# Variants of a nanobody against a HEAT repeat protein

The target was a HEAT repeat domain-containing protein from Geobacteraceae.

Target sequence: MLREAKAAKLIEWFCKAAIRHAEAMENLQEEVSAAQVEDLDRFYAAVLREGALDLFLTLLDNEDVRVAGMAAVYAIREEPDRCREVLMRLSTTLPGLTGFRAQAALERWDSGDWNK

Starting nanobody, numbered sequentially: EVQLVESGGGVVQPGGSLRLSCAASGFTFSRYVLYWYRQAAGIERELIAAITTLGSPAYVDSVKGRFTISRDNSENTMYLQMNSLRAEDTGLYYCARTPPSATPGEAYPPRVDSWGQGTLVTVSS

The predicted pose of the binder on its target:
């Protein structure tokens, strides 16, 4: 019970940080976006520690593409095929920096730079 | 040492065109996401165009349709073709690159770790 409640909170916090990161990027607020990256890193690490990856992966189907894209970027080492498919879909269907971010992430993964 | 050197700036009439170049050295050019930023007097630098390692571009709305970013990995050079220039395009133009990072959040542009010195573009009648 406490584990499920903790996992749900971590995922909620991850979603909020992903949205705030996207908003900061759109408004060119580099300090704010960097702060969200720190939070995203911590929340994802905690998701893994709590064994909550399966619940986290439901975010790949989130209606908010900012959440789905960030979840795919974070979980790609654990579930490469699913996360690559999400990033590919976002890169081909979304204009501007939103699609660009997905394409850049996909290219970095496919080149092997991410596995260091 | 990482070097990014912009060139091609100058004075042009409204409606005119310029082609900027960014010559890079000191790193594996083909492995980095690259950007063009600009800075008008009294304003913070703003991202205007980005290009992935494989050449996929993105633009902010104010330049979309007028500017074209491209890269030639064999020449270690990025370009910005600027058409239909307007007075508000006046400013210093900088090329920049993404830091080499292993974390997922840091892979998401436009985090910049290196800048060029800038090339001045003046659009005046």
């Amino acid at each position: 019970m406490l584990r499920e409640a903790k996992a749900a909170k971590l995922i909620e916090w991850f979603c909020k940080a992903a949205i705030r990161h996207a908003e900061a990027m759109e408004n060119l607020q580099e300090e704010v976006s960097a702060a969200q990256v720190e939070d995203l890193d911590r929340f994802y690490a905690a998701v893994l520690r709590e064994g909550a990856l399966d619940l986290f992966l439901t975010l790949l189907d989130n209606e908010d593409v900012r959440v789905a894209g960030m979840a795919a970027v974070y979980a790609i080492r654990e579930e490469p095929d699913r996360c690559r498919e999400v990033l590919m879909r976002l890169s081909t269907t979304l204009p501007g920096l939103t699609g660009f971010r997905a394409q850049a992430a996909l290219e970095r993964w496919d080149s092997g730079d991410w596995n260091k | 040492e990482v070097q990014l050197v912009e060139s091609g700036g100058g004075v042009v009439q409204p409606g005119g065109s310029l082609r900027l170049s960014c010559a890079a050295s000191g790193f594996t050019f083909s492995r980095y996401v690259l950007y063009w930023y600009r800075q008008a007097a009294g304003i913070e630098r703003e991202l205007i165009a980005a290009i992935t390692t494989l050449g996929s571009p993105a633009y902010v709305d104010s330049v979309k349709g007028r500017f074209t970013i491209s890269r030639d990995n064999s020449e270690n050079t990025m370009y910005l073709q600027m058409n239909s220039l307007r007075a508000e395009d006046t400013g210093l133009y900088y090329c920049a690159r993404t830091p080499p990072s292993a974390t997922p959040g840091e892979a998401y542009p436009p985090r910049v770790d290196s800048w060029g010195q800038g090339t001045l573009v003046t659009v005046s009648s």

All structures and binding effects described here were computed rather than measured.

## 1. T52N+T53N+P104V

The T52N+T53N+P104V variant's predicted grip was far looser than that of the starting design, which remained the template. In the binder's CDR2, Thr52 and Thr53 had hydrogen-bonded to target Glu107, while Pro104 in CDR3 had rested against target Val73, Tyr74 and Trp114. The variant could not be placed reliably, and no single swap could be blamed.

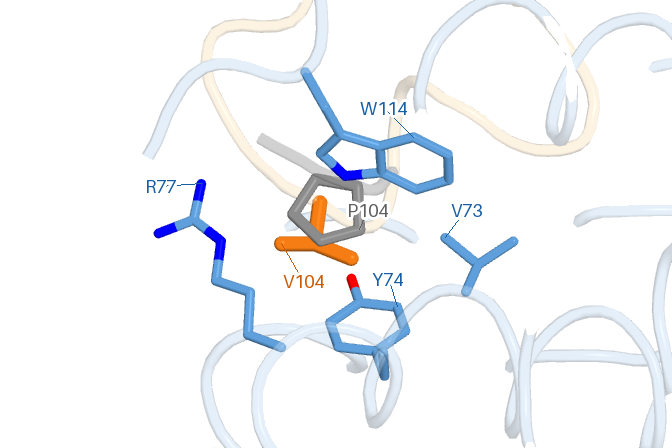
P104V, with the old side chain gray, the new one orange, and target Val73, Tyr74, Arg77 and Trp114 blue. These views use one predicted model apiece and draw its polar contacts as dashes; the text counts only contacts that most of the models share.

## 2. Y108N

With Y108N, recognition of the target was predicted to continue essentially unaltered. The CDR3 tyrosine had touched target Met70 and Arg101, and the smaller asparagine kept only Arg101. The ring apparently contributed little in this template, which was retained.

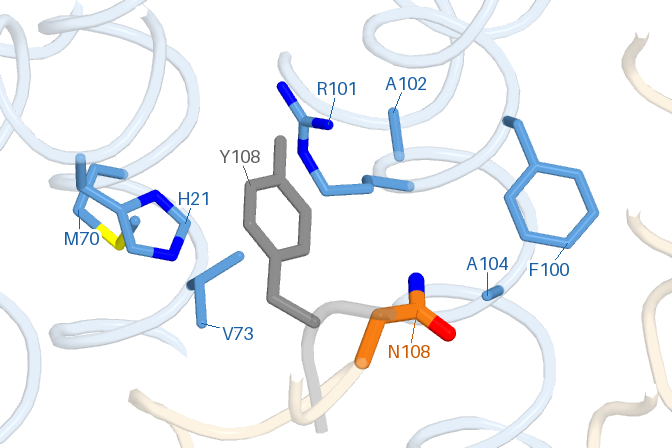
Y108N beside target Met70, Phe100 and Arg101.

## 3. T52K+P104R

T52K+P104R was computed to bind far more loosely than the template and was dropped. Long, positive side chains replaced the binder's threonine at target Glu107 and its proline at target Tyr74 and Trp114. They may have fitted poorly, but no dependable pose emerged to show it.

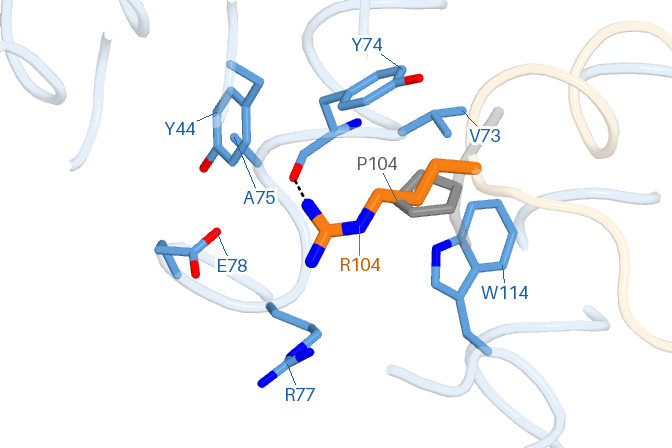
P104R near target Val73, Tyr74, Arg77 and Trp114.

## 4. A58F+P109F

A58F+P109F tightened the modelled grip and became the template. In CDR2, Ala58 had reached only target Phe100, whereas Phe58 also covered Gly96 and Leu97. In CDR3, Phe109 exchanged the proline's contact with target Ala104 for His21, Ala22, Met25, Met70 and Arg101. Broader nonpolar packing by either or both rings probably outweighed the contacts lost between binder Pro104 and target Trp114, and binder Pro110 and target Met25.

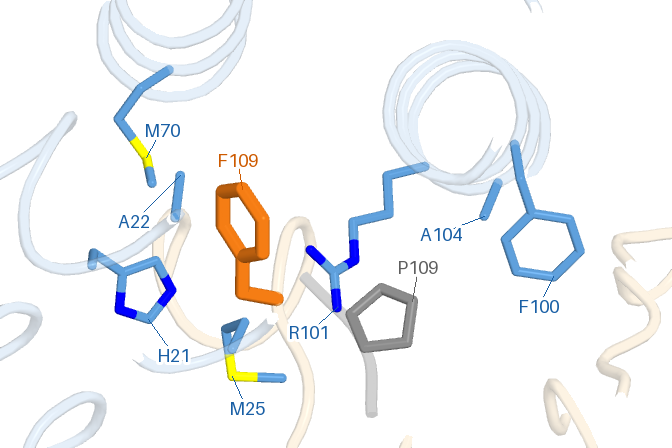
P109F among target His21, Met25, Met70 and Arg101.

## 5. R111K

R111K left predicted recognition about the same and was not adopted. The CDR3 arginine had leaned on target Glu30, which lysine only grazed. The charge was conserved, and the closer contact seemed dispensable.

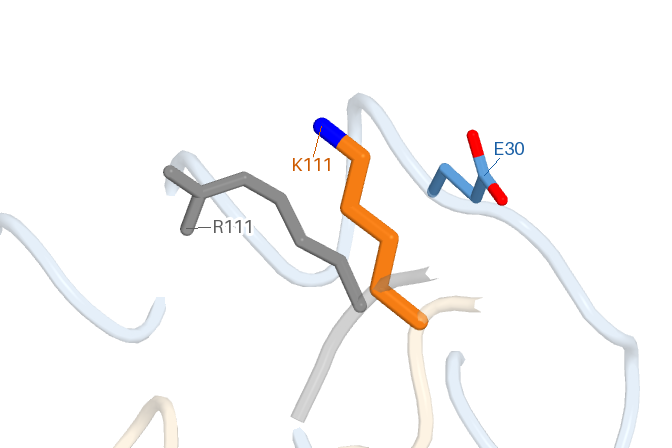
R111K beside target Glu30.

## 6. F58Y

F58Y was modelled on par with the template, so Phe58 stayed. Both CDR2 rings covered target Gly96, Leu97 and Phe100, and the added hydroxyl brought no evident new interaction.

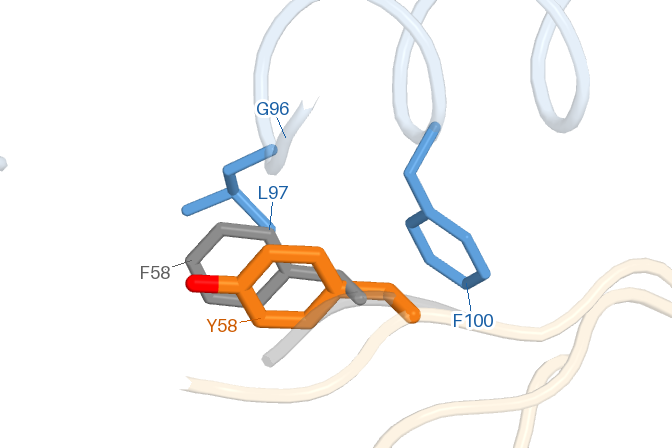
F58Y with target Gly96, Leu97 and Phe100.

## 7. R31K

The R31K variant's expected grip was about as tight as before. Lysine preserved the CDR1 salt bridge to target Asp113, suggesting that either positive residue could serve. Binder Pro104 regained target Trp114 without clear benefit, and the template stood.

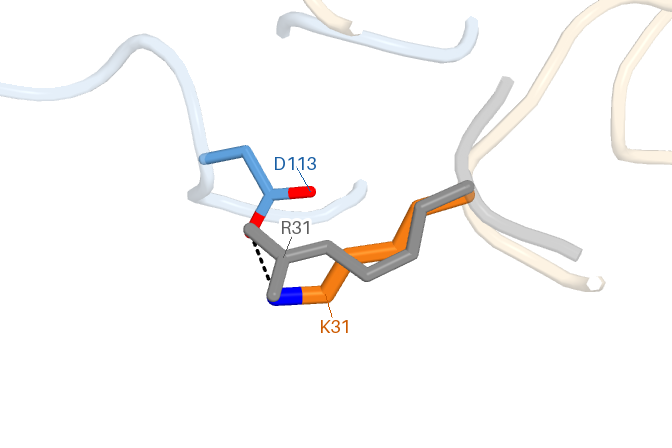
R31K next to target Asp113.

## 8. S56V+S101N+G105R

With S56V+S101N+G105R, predicted recognition improved, and all three swaps entered the template. In CDR3, Gly105 had scarcely met the target, whereas Arg105 formed a salt bridge with target Asp41, lay against Tyr74 and hydrogen-bonded to its backbone. Val56 in CDR2 firmed up a marginal contact with target Gln103. Asn101 in CDR3, like the serine, merely brushed target Arg108.

Nearby contacts rearranged. Binder Ala102 gained a backbone hydrogen bond to target Arg108, and binder Pro104 left target Val73 and Tyr74 for Arg108. Target Trp114 met binder Thr103 instead of Ala107. Arg105 was a plausible contributor, although its effect was not isolated.

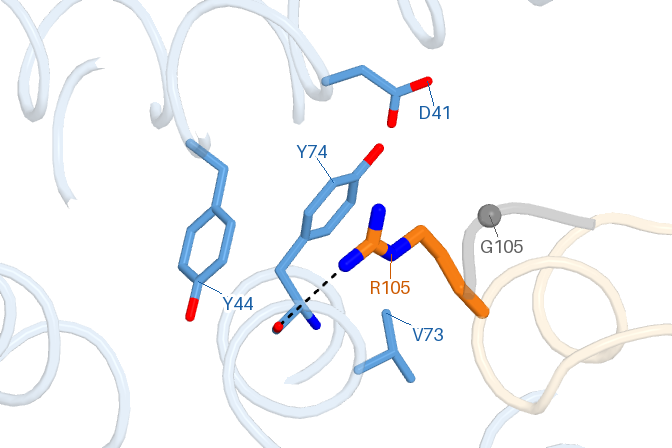
G105R with target Asp41, Tyr44, Val73 and Tyr74, the old binder overlaid on the new pose.

## 9. P110L

P110L was predicted to bind more tightly than the template and was carried forward. By this stage the CDR3 proline touched target Met25 and Arg101. Leucine kept both and added Phe100, suggesting that its longer aliphatic side chain filled this patch more completely.

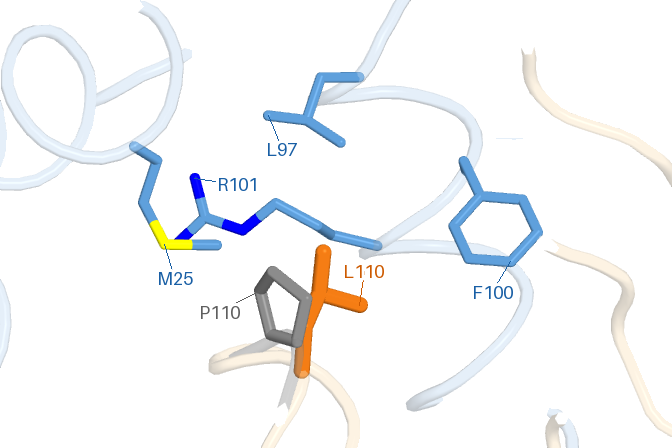
P110L among target Met25, Leu97, Phe100 and Arg101.

## 10. V33F+F109W

The computed grip of V33F+F109W was little changed, and neither swap was kept. In CDR1, Phe33 traded valine's contact with target Phe100 for Ala104, Glu107 and Arg108. In CDR3, Trp109 met the same target residues that Phe109 by then did: His21, Val37, Met70 and Tyr74. Losses in CDR2, including Thr53's backbone hydrogen bond to target Glu107, may have offset any gain.

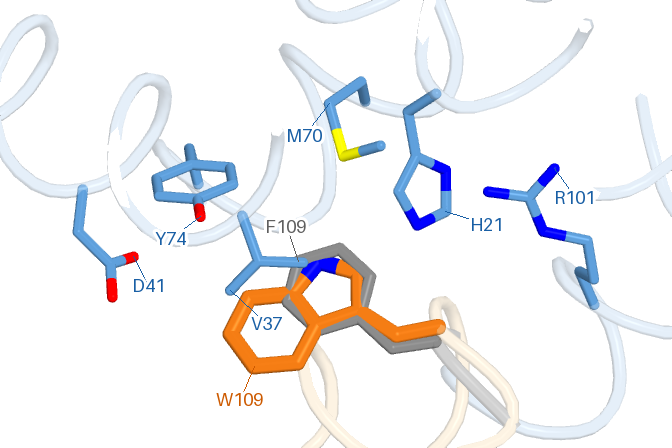
F109W with target His21, Val37, Met70 and Tyr74.

## 11. T103L+R105V+Y108E

With T103L+R105V+Y108E, all in CDR3, predicted recognition deteriorated sharply, and the template was retained. Leu103 still touched target Trp114, but the pose shifted, and binder Val105 lay against target Arg108 and Trp114, without the arginine's bonds to Asp41 and Tyr74.

Binder Tyr108 had become more deeply engaged since design 2, contacting target Gly69, Met70, Val73, Arg101, Ala102 and Ala105. Glutamate held no stable contact with this largely nonpolar patch. Losing the ring, the salt bridge or both could explain the decline.

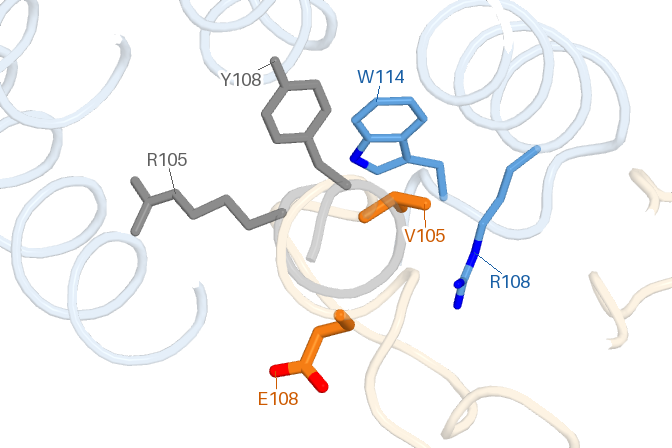
Y108E and R105V with target Arg108 and Trp114, the old binder overlaid on the new pose.

## 12. A107L

A107L was expected to bind on par with the template and was set aside. Both CDR3 side chains touched target Ala104 and Arg108. New contacts from binder Arg31 to target Arg108 and binder Phe109 to target Leu40 brought no clear advantage.

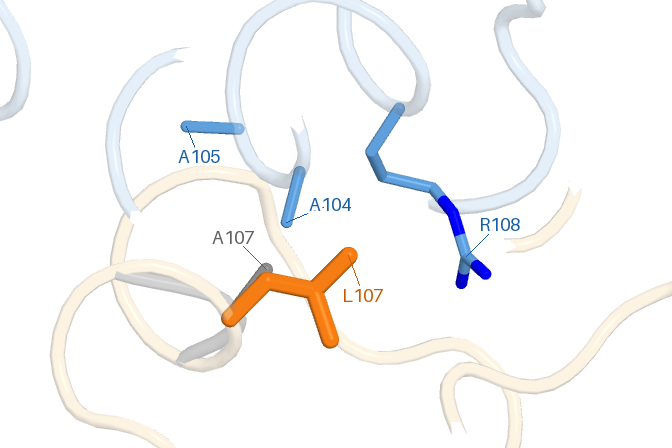
A107L beside target Ala104, Ala105 and Arg108.

## 13. T52N+A102L+P104F

The T52N+A102L+P104F variant's modelled grip was far looser, and it was discarded. Binder Asn52 still hydrogen-bonded to target Glu107 but lost threonine's packing against Phe100, Gln103 and Ala104. Binder Leu102 kept the backbone bond to target Arg108, while binder Phe104 exchanged target Ala105 and Arg108 for Val73, Ile76 and Arg77. The binder's Leu54, Val56 and Thr103 also lost contacts, suggesting a poorer fit in both loops.

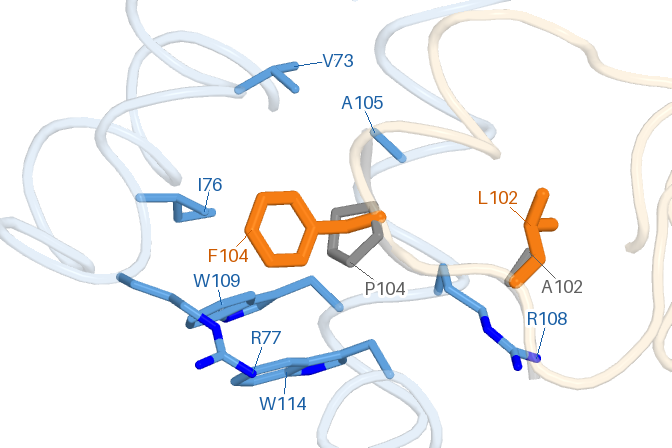
P104F and A102L near target Val73, Arg108, Trp109 and Trp114.

## 14. L110Y

With L110Y, predicted recognition deteriorated, so leucine stayed in CDR3. It had nestled against target Met25, Phe100 and Arg101, whereas tyrosine found no lasting contact. The rigid, polar-tipped ring probably did not suit that space.

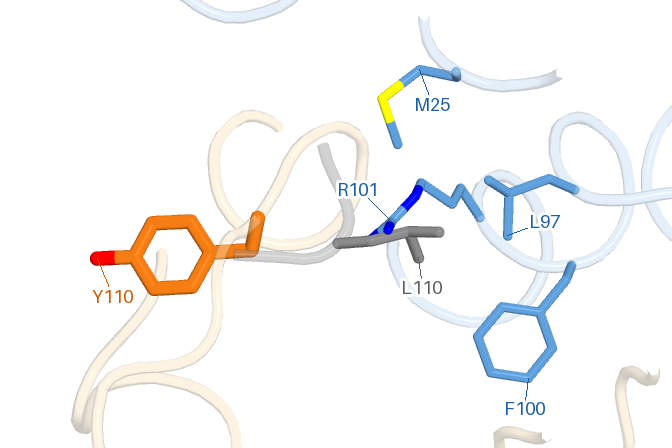
L110Y with target Met25, Leu97, Phe100 and Arg101.

## 15. F109V

F109V roughly matched the template in computed binding and was not adopted. Valine retained target His21, Val37 and Met70 but lost Tyr74, and binder Ala107 lost target Arg108. A smaller hydrophobic residue apparently sufficed at this CDR3 position.

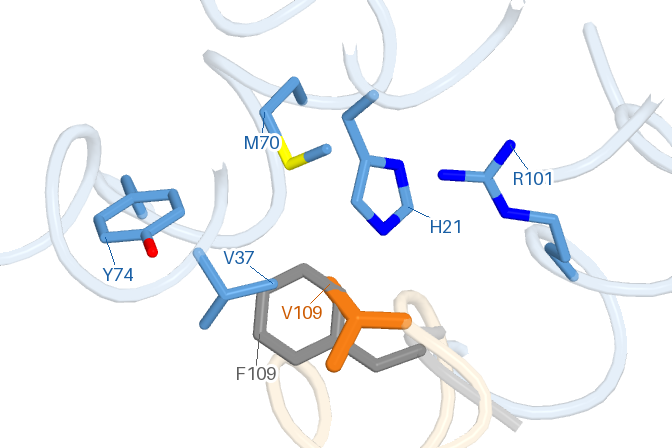
F109V among target His21, Val37, Met70 and Tyr74.

## 16. T53R+V56L+P104L

T53R+V56L+P104L loosened the predicted grip and was dropped. Binder Arg53 held target Glu107 only through hydrogen bonds involving backbone atoms, and binder Leu56 added target Phe100. Binder Leu104 gained target Val73 and Ile76 but lost Arg108 and Trp114, while binder Arg105 lost its hydrogen bond to target Tyr74. Removing threonine's hydroxyl or proline's rigidity may have mattered, but the swaps were not separated.

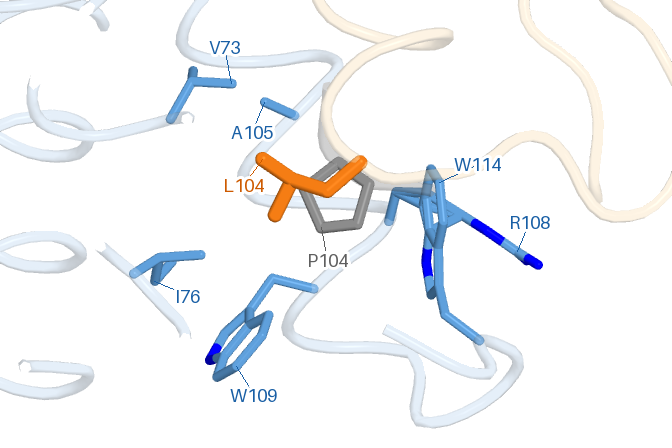
P104L near target Val73, Ile76, Arg108 and Trp114.

## 17. T52K

With T52K, modelled recognition deteriorated, and the template stood. Lysine formed a salt bridge with target Glu107 and a hydrogen bond to Gln103, but gave up threonine's packing. Binder Thr53 also lost its hydrogen bonds to target Glu107. The new charge pair apparently could not repay the disruption of CDR2.

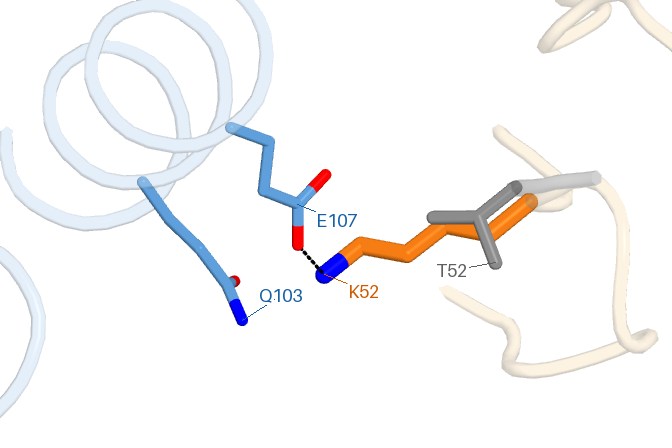
T52K with target Gln103 and Glu107, the old binder overlaid on the new pose.

## Final design and target preferences

Design 9 was the best overall. It carried S56V+A58F+S101N+G105R+P109F+P110L and was predicted to bind far more tightly than the start.

Final sequence: EVQLVESGGGVVQPGGSLRLSCAASGFTFSRYVLYWYRQAAGIERELIAAITTLGVPFYVDSVKGRFTISRDNSENTMYLQMNSLRAEDTGLYYCARTPPNATPREAYFLRVDSWGQGTLVTVSS

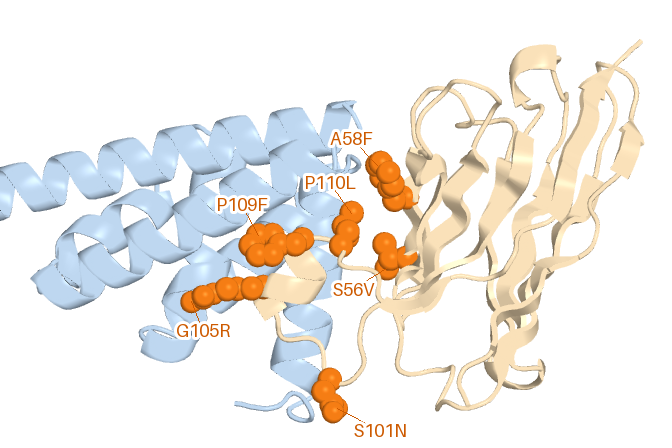
The final complex, with the target pale blue, the binder pale orange and side chains differing from the start as orange spheres.

In CDR2, the predictions favored compact threonines at 52 and 53, hydrogen-bonded to target Glu107, and an aromatic residue at 58 over target Leu97 and Phe100. In CDR3, they favored Arg105 opposite target Asp41, a hydrophobic residue of flexible size at 109 near target Met70, and Leu110 against target Met25 and Phe100, the only gain traced to a single swap. Either arginine or lysine at binder position 31 suited target Asp113.

Binder Pro104 and the more deeply engaged Tyr108 seemed worth keeping, although that evidence came from combined swaps. The predictions argued against tyrosine at binder position 110 and against lysine at 52, even with an acidic target residue beside it.